The binder covers a helical surface of the HTH-type transcriptional repressor KstR2 from Ferrimicrobium acidiphilum, where aliphatic and aromatic side chains lie among polar and charged ones.

Target sequence: MVDSAADERRQEIASLAVSRFALRGFDGTSMNDLARHVGLSKAGIYHYFPSKEAILFEALLGYSERLLVTVLDAVDGGGEPSERLGRVVEAILYLYQDADAYHQAQINDLARLSESEQEVIRNNERQVDALMFVKSRE

The starting design is a 68-residue minibinder with two helices: SLLEEFKSVAREFLRLLEEAKSSGDNEELEEELEEIEDKLIDLFKEYFKEFRDKSKKKKKKKKKKKKK

Folding the sequences together gives this model.
């Protein structure tokens, strides 16, 4: 969850934008189209984000961080190995119920981000993957 | 898709886990849980491998790697 109303609004915009990218393609979606879609003027959306790439990064980063935090919390809850895995799986199912657009954007558009931005997102994914394997090895 | 398969197997795992909690000692359920757990982990690995392969394909790394 975001810490403030502005952060919450940025995440909301990013979530709506990534669905638009999935539907129309990244190149097929303009900042003006996104502003209209989220109920802002062109100047309004630029207040939150300087570019489509910035919106894409916010969306992918927020998703990967939420996934990682959620999995860490599930793992740290203790209990039998199968119960820990159950909590991890349940958390992943919850996040994945509406994640198709995020996954498509990651496959199609991650390379549009800077190398450092890409590495942050990939590192979060590697940590989630490692946590899944640790549970299977107990 | 791998994602839909993961979701389907994950839901079955959660059902079996609840059944095992309710039933107490049940060797057959424990064996089913182990099998479906292995399948989930394999599907998850396969899913992330697919992501890495597709993301890597769009990256321009190959020109930097060919420098000699």
């Amino acid at each position: 969850m975001v810490d403030s109303a502005a952060d919450e609004r940025r995440q909301e915009i990013a979530s709506l934008a990534v669905s638009r990218f999935a539907l129309r393609g990244f190149d097929g979606t303009s900042m003006n189209d996104l502003a209209r879609h989220v109920g802002l003027s062109k100047a309004g959306i630029y207040h939150y984000f300087p570019s489509k790439e910035a919106i894409l990064f916010e969306a992918l980063l927020g998703y990967s961080e939420r996934l990682l935090v959620t999995v860490l919390d599930a793992v740290d809850g203790g209990g039998e190995p199968s119960e820990r895995l159950g909590r991890v799986v349940e958390a992943i199912l919850y996040l994945y119920q509406d994640a198709d657009a995020y996954h498509q954007a990651q496959i199609n558009d991650l390379a549009r981000l800077s190398e450092s931005e890409q590495e942050v997102i990939r590192n979060n994914e590697r940590q989630v993957d490692a946590l899944m394997f640790v549970k299977s090895r107990e | 898709s791998l994602l839909e398969e993961f979701k389907s197997v994950a839901r079955e795992f959660l059902r079996l886990l609840e059944e095992a909690k309710s039933s107490g000692d049940n060797e057959e359920l424990e064996e089913e849980l182990e099998e479906i757990e292995d399948k989930l982990i394999d599907l998850f690995k396969e899913y992330f491998k697919e992501f890495r392969d597709k993301s890597k394909k769009k990256k321009k790394k190959k020109k930097k790697k060919k420098k000699k």

All structures and binding outcomes here come from computation, not measurement. Each mutant is made from the current lead, the best design up to that point. Residues belong to the binder unless marked as the target's.

The first mutant combines Glu27 to Lys with Phe48 to Asp, and predicted binding is about the same. Position 27 has no stable contact either way. Phe48 only grazes target Tyr96 and Asp129, while Asp48 puts a negative charge near that aspartate. The starting design remains the current lead.

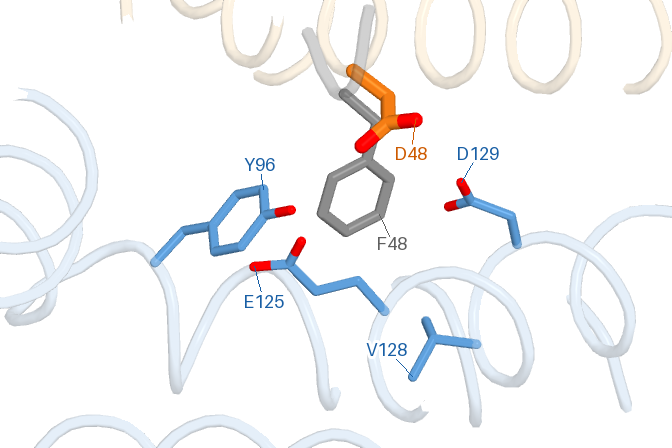
Phe48 to Asp, with the old side chain gray, the new one orange, and target Tyr96, Glu125, Val128 and Asp129 blue. Only one of the repeated predictions is pictured each time, with dashes for its possible hydrogen bonds; the text counts only contacts that most of the models share.

With Phe48 to Asp, Arg52 to Glu and Lys59 to Ala, computed binding goes up. Position 52 loses a faint contact with target Asp129. Ala59 gives up a salt bridge to target Glu115 but also removes a positive charge near target Arg122. Relief of that repulsion may contribute, though no replacement is isolated. All three are carried forward.

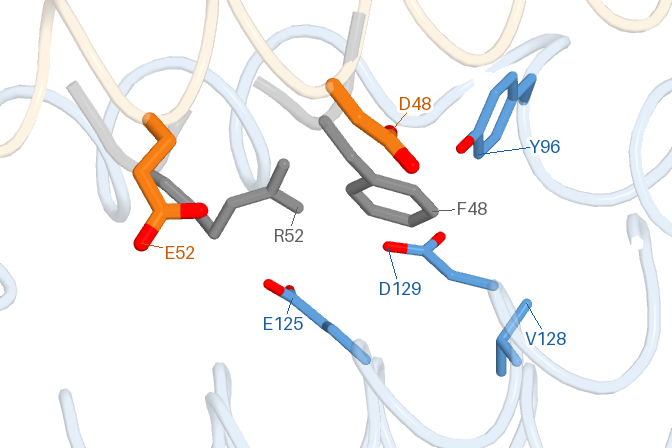
Phe48 to Asp and Arg52 to Glu, with target Tyr96, Glu125 and Asp129.

Leu3 to Met together with Phe44 to Thr weakens predicted binding. The Phe44 ring lies against target Ile92, Tyr96, Asp129 and Met132, whereas the small threonine meets only target Phe133. That loss probably outweighs the added reach of Met3 to target His103.

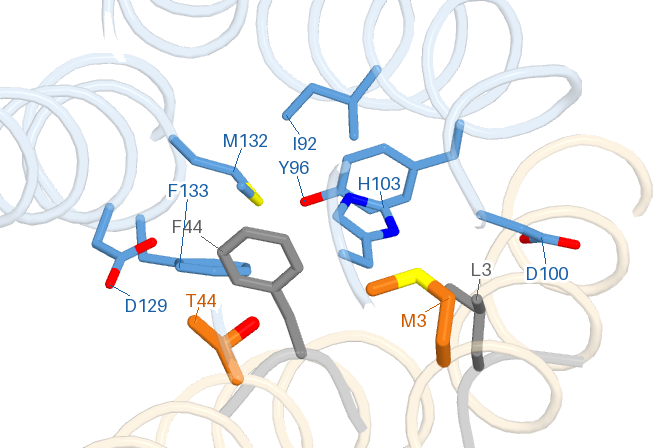
Phe44 to Thr and Leu3 to Met, with target Ile92, Tyr96, His103 and Phe133.

On its own, Phe51 to Leu is expected to help. Leucine keeps the contacts with target His103 and Ile107 and lets go of target Gln106. A smaller hydrophobic side chain may fit more comfortably, although the contacts show no clear cause. This mutant becomes the current lead.

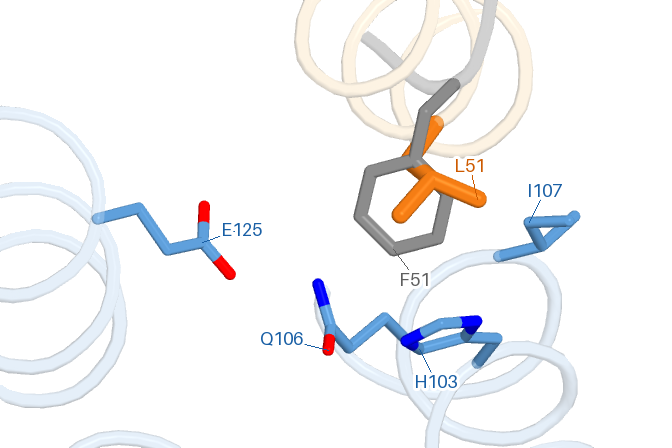
Phe51 to Leu, beside target His103, Gln106 and Ile107.

Changing Leu3 to Phe sends computed binding sharply down. Leucine rests on target Tyr96, and the ring also reaches target Ala99, Asp100 and His103. Elsewhere, however, Phe44 leaves target Ile92 and Tyr96, and Glu37 loses its hydrogen bond to target Ser82. Extra bulk on the first helix seems to unseat the second.

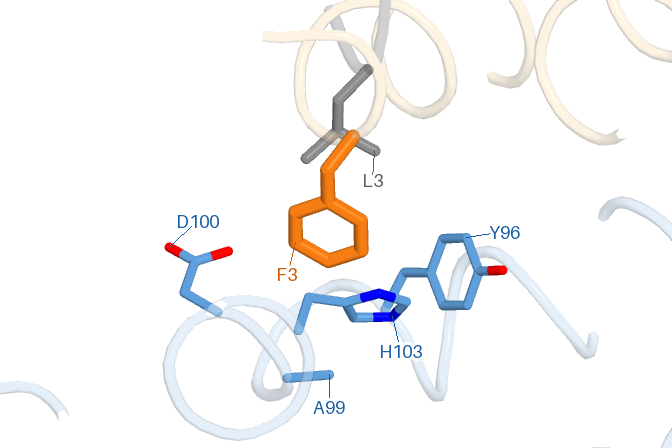
Leu3 to Phe, with target Tyr96, Ala99, Asp100 and His103.

For Glu37 to Asn, Ile41 to Leu and Tyr47 to Met, predicted binding is much weaker. The shorter Asn37 lacks the hydrogen bond to target Ser82, and Met47 keeps target Tyr96 but neither touches nor bonds to target His103. Position 41 trades target Phe133 for target Met132 and Ser136. The lost hydrogen bonds are plausible causes, but the effects cannot be separated.

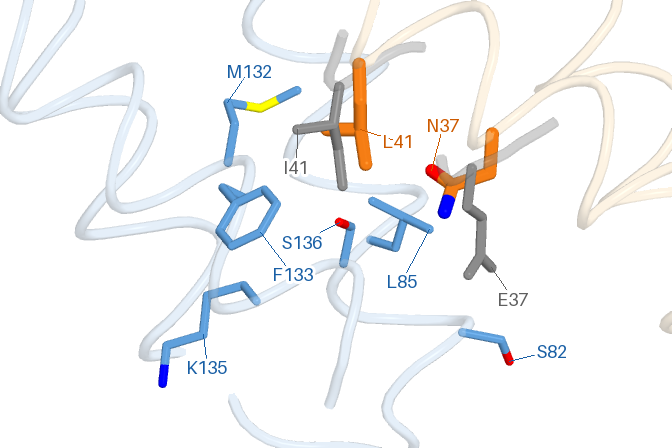
Ile41 to Leu and Glu37 to Asn, with target Ser82, Leu85, Met132 and Ser136.

Ser55 to Ala leaves computed binding essentially level. Alanine still touches target Ile107 but has no hydroxyl to bond to the backbone of target Gln106, suggesting that this bond adds little. The current lead keeps serine.

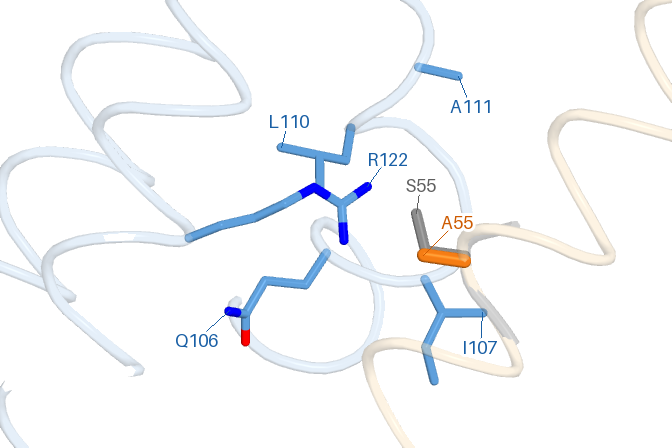
Ser55 to Ala, near target Gln106 and Ile107.

The combination of Glu34 to Asp, Glu52 to Pro and Ala59 to Ser is expected to hurt greatly. None of these positions does more than brush the target, yet the binder shifts: Phe44 and Tyr47 lose target Tyr96, and Leu51 loses target His103. Proline cannot donate a backbone hydrogen bond, so it may distort the helix carrying those residues.

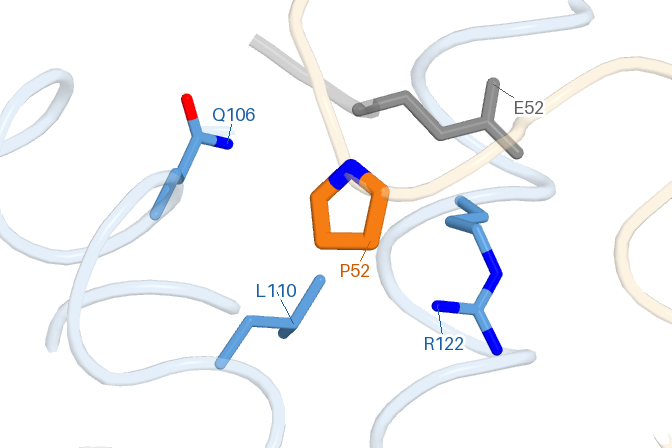
Glu52 to Pro, with target Gln106, Leu110 and Arg122.

After the single replacement Phe44 to Asn, computed binding falls steeply. Asparagine forms a hydrogen bond with target Asp129 but abandons target Ile92, Tyr96, Val128 and Met132. A polar bond apparently cannot make up for uncovering this hydrophobic patch, which agrees with the earlier threonine mutant.

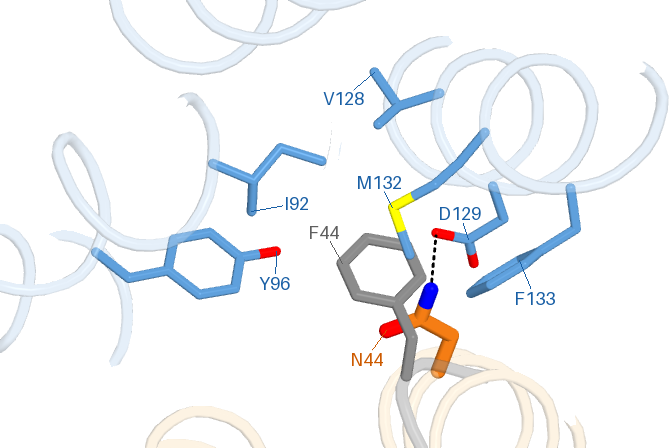
Phe44 to Asn, among target Ile92, Tyr96, Val128, Asp129 and Met132.

Tyr47 to Arg gives weaker predicted binding. Tyrosine lies against target Tyr96 and His103 and hydrogen-bonds to the histidine. Arginine touches and bonds to target Tyr96 alone. Like the methionine mutant, this suggests that the link to target His103 matters.

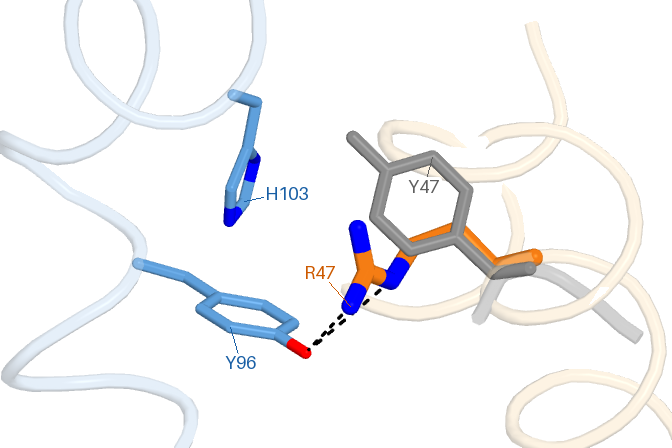
Tyr47 to Arg, with target Tyr96 and His103.

Pairing Glu31 to Lys with Leu40 to Val makes predicted binding stronger. Position 31 has no lasting contact before or after. Val40 stays on target Val89, while Ile41 gains target Leu85 and Leu14 loses target Val89. The shorter side chain may let the helix settle differently, but the charge reversal could also contribute. Both replacements enter the current lead.

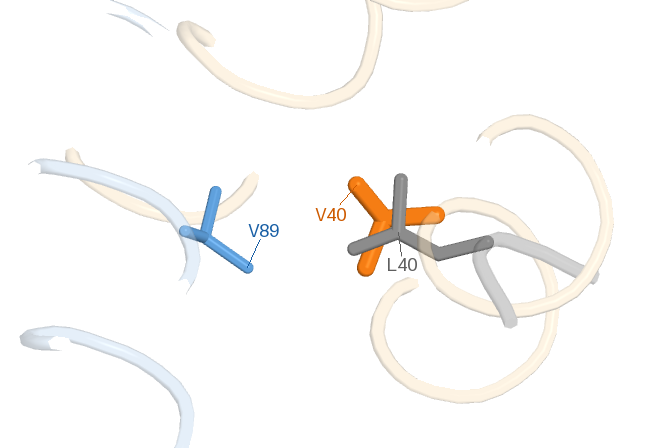
Leu40 to Val, beside target Val89.

When Phe13 to Leu accompanies Leu14 to Tyr, computed binding drops a long way. Phe13 spans target Leu85, Gly86 and Val89, of which leucine retains only the valine. Tyr14 keeps target Glu90 but loses target Gly86. Glycine has no side chain and allows close packing against a helix, so uncovering it may be costly.

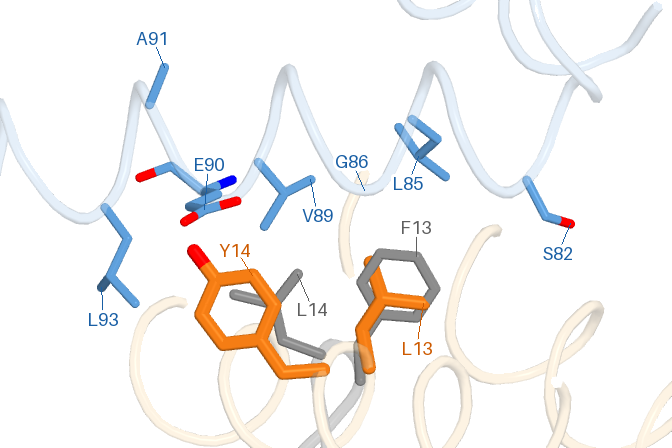
Phe13 to Leu and Leu14 to Tyr, with target Leu85, Gly86, Val89 and Glu90.

Asp42 to Ala plus Lys66 to Ser makes little difference to predicted binding. Neither position engages the target consistently in either form, and the current lead stands.

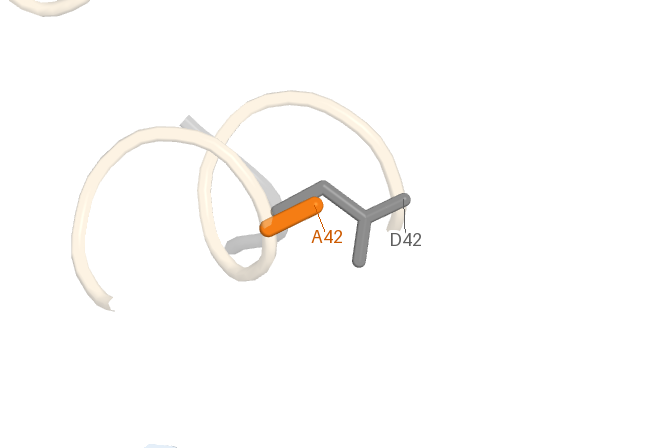
Asp42 to Ala, with no target residue near enough to draw.

A mutant carrying Phe13 to Tyr, Glu37 to Lys and Tyr47 to Arg has far weaker predicted binding. Tyr13 bonds to the backbone of target Ser82 but leaves target Val89, and Lys37 loses the bond to that serine. Arg47 bonds to target His103 without the packing tyrosine provided. The whole binder moves, so blame is hard to assign.

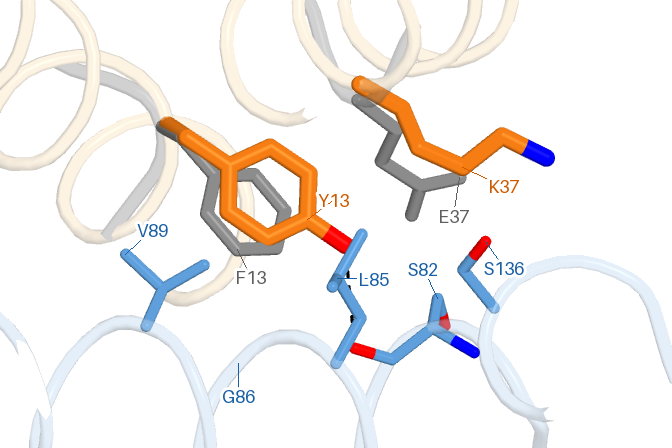
Phe13 to Tyr and Glu37 to Lys, with target Ser82, Leu85, Gly86 and Val89.

Leu14 to Tyr with Lys45 to Arg is expected to hurt substantially. Arg45 stays on target Phe133 and adds a salt bridge to target Asp129, while Tyr14 again loses target Gly86. The bulky tyrosine is the likelier culprit, since both mutants containing it fare poorly, but it is never tested alone.

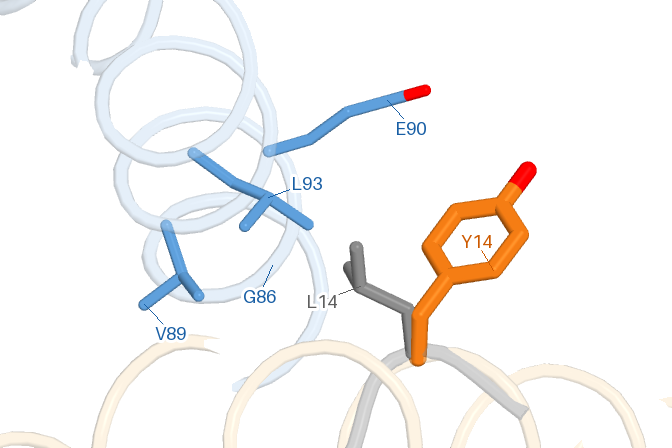
Leu14 to Tyr, with target Gly86, Val89, Glu90 and Leu93.

With Glu50 to Tyr and Lys54 to Glu, computed binding holds roughly steady. Tyr50 gains only a glancing contact with target Ile107. Position 54 leans on that isoleucine with either charge, probably through the carbon portion of its side chain. Neither replacement is kept.

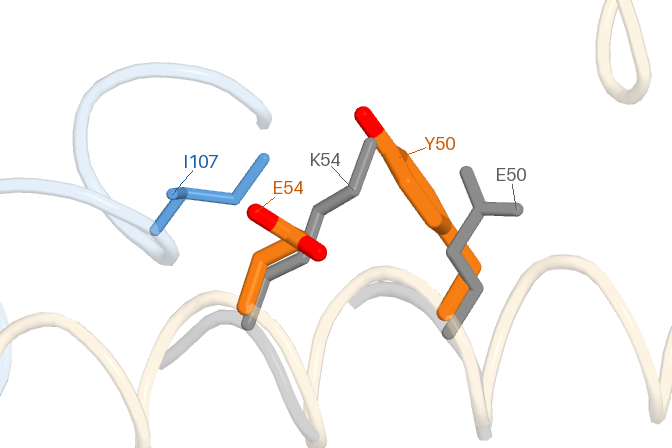
Lys54 to Glu and Glu50 to Tyr, beside target Ile107.

Making Glu5 to Arg and Lys49 to Arg scarcely alters predicted binding. Old and new side chains alike lack a regular partner on the target, and the current lead is unchanged.

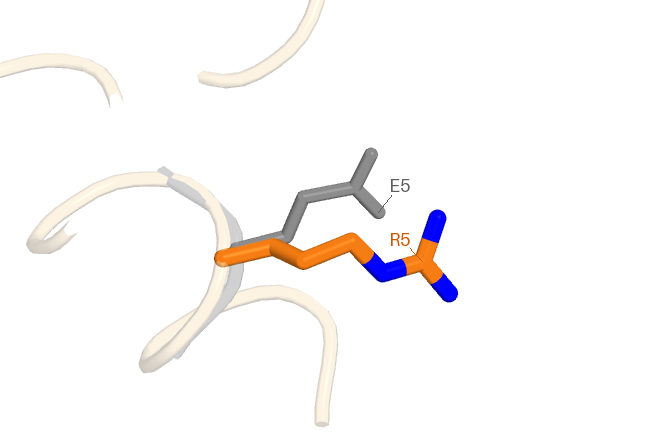
Glu5 to Arg, with no target residue within drawing range.

Lys7 to Ala alongside Leu33 to Ile leaves computed binding about where it was. Lys7 lies across target Leu93 and Tyr96, whereas alanine just skims the leucine, so that packing appears dispensable. Position 33 lightly touches target Ser82 either way. The pair is not adopted.

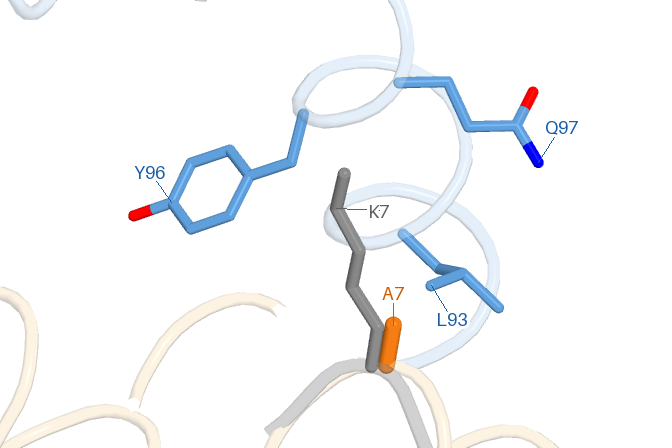
Lys7 to Ala, with target Leu93, Tyr96 and Gln97.

The best design overall carries Glu31 to Lys, Leu40 to Val, Phe48 to Asp, Phe51 to Leu, Arg52 to Glu and Lys59 to Ala. Its predicted binding is much stronger than that of the starting design, and its interface is modelled with confidence.

Final sequence: SLLEEFKSVAREFLRLLEEAKSSGDNEELEKELEEIEDKVIDLFKEYDKELEDKSKKKAKKKKKKKKK

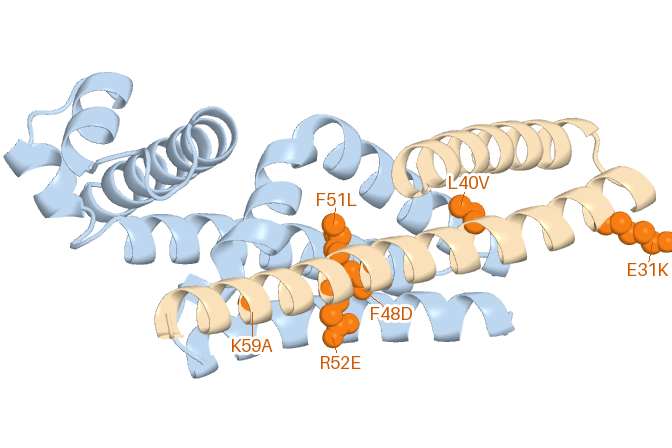
The final complex, with the target pale blue, the binder pale orange, and side chains that differ from the start as orange spheres.

For this target, the predictions favor a hydrophobic interface centered on Phe44, whose ring covers target Ile92, Tyr96, Val128 and Met132. On one side, they favor Phe13 and Leu14 over target Gly86, a compact aliphatic residue at 40 against target Val89, and Glu37 bonded to target Ser82, although this evidence comes from combined replacements. On the other, they favor Tyr47 bridging target Tyr96 and His103, and leucine over phenylalanine at 3 and 51. Positions 7, 54 and 55 appear tolerant, and Asp48 is accommodated despite nearby target acids. The predictions argue against a small polar residue at 44, arginine at 47 and, less certainly, tyrosine at 14 or proline within the second helix. New contacts are best judged by whether the existing hydrophobic packing survives them.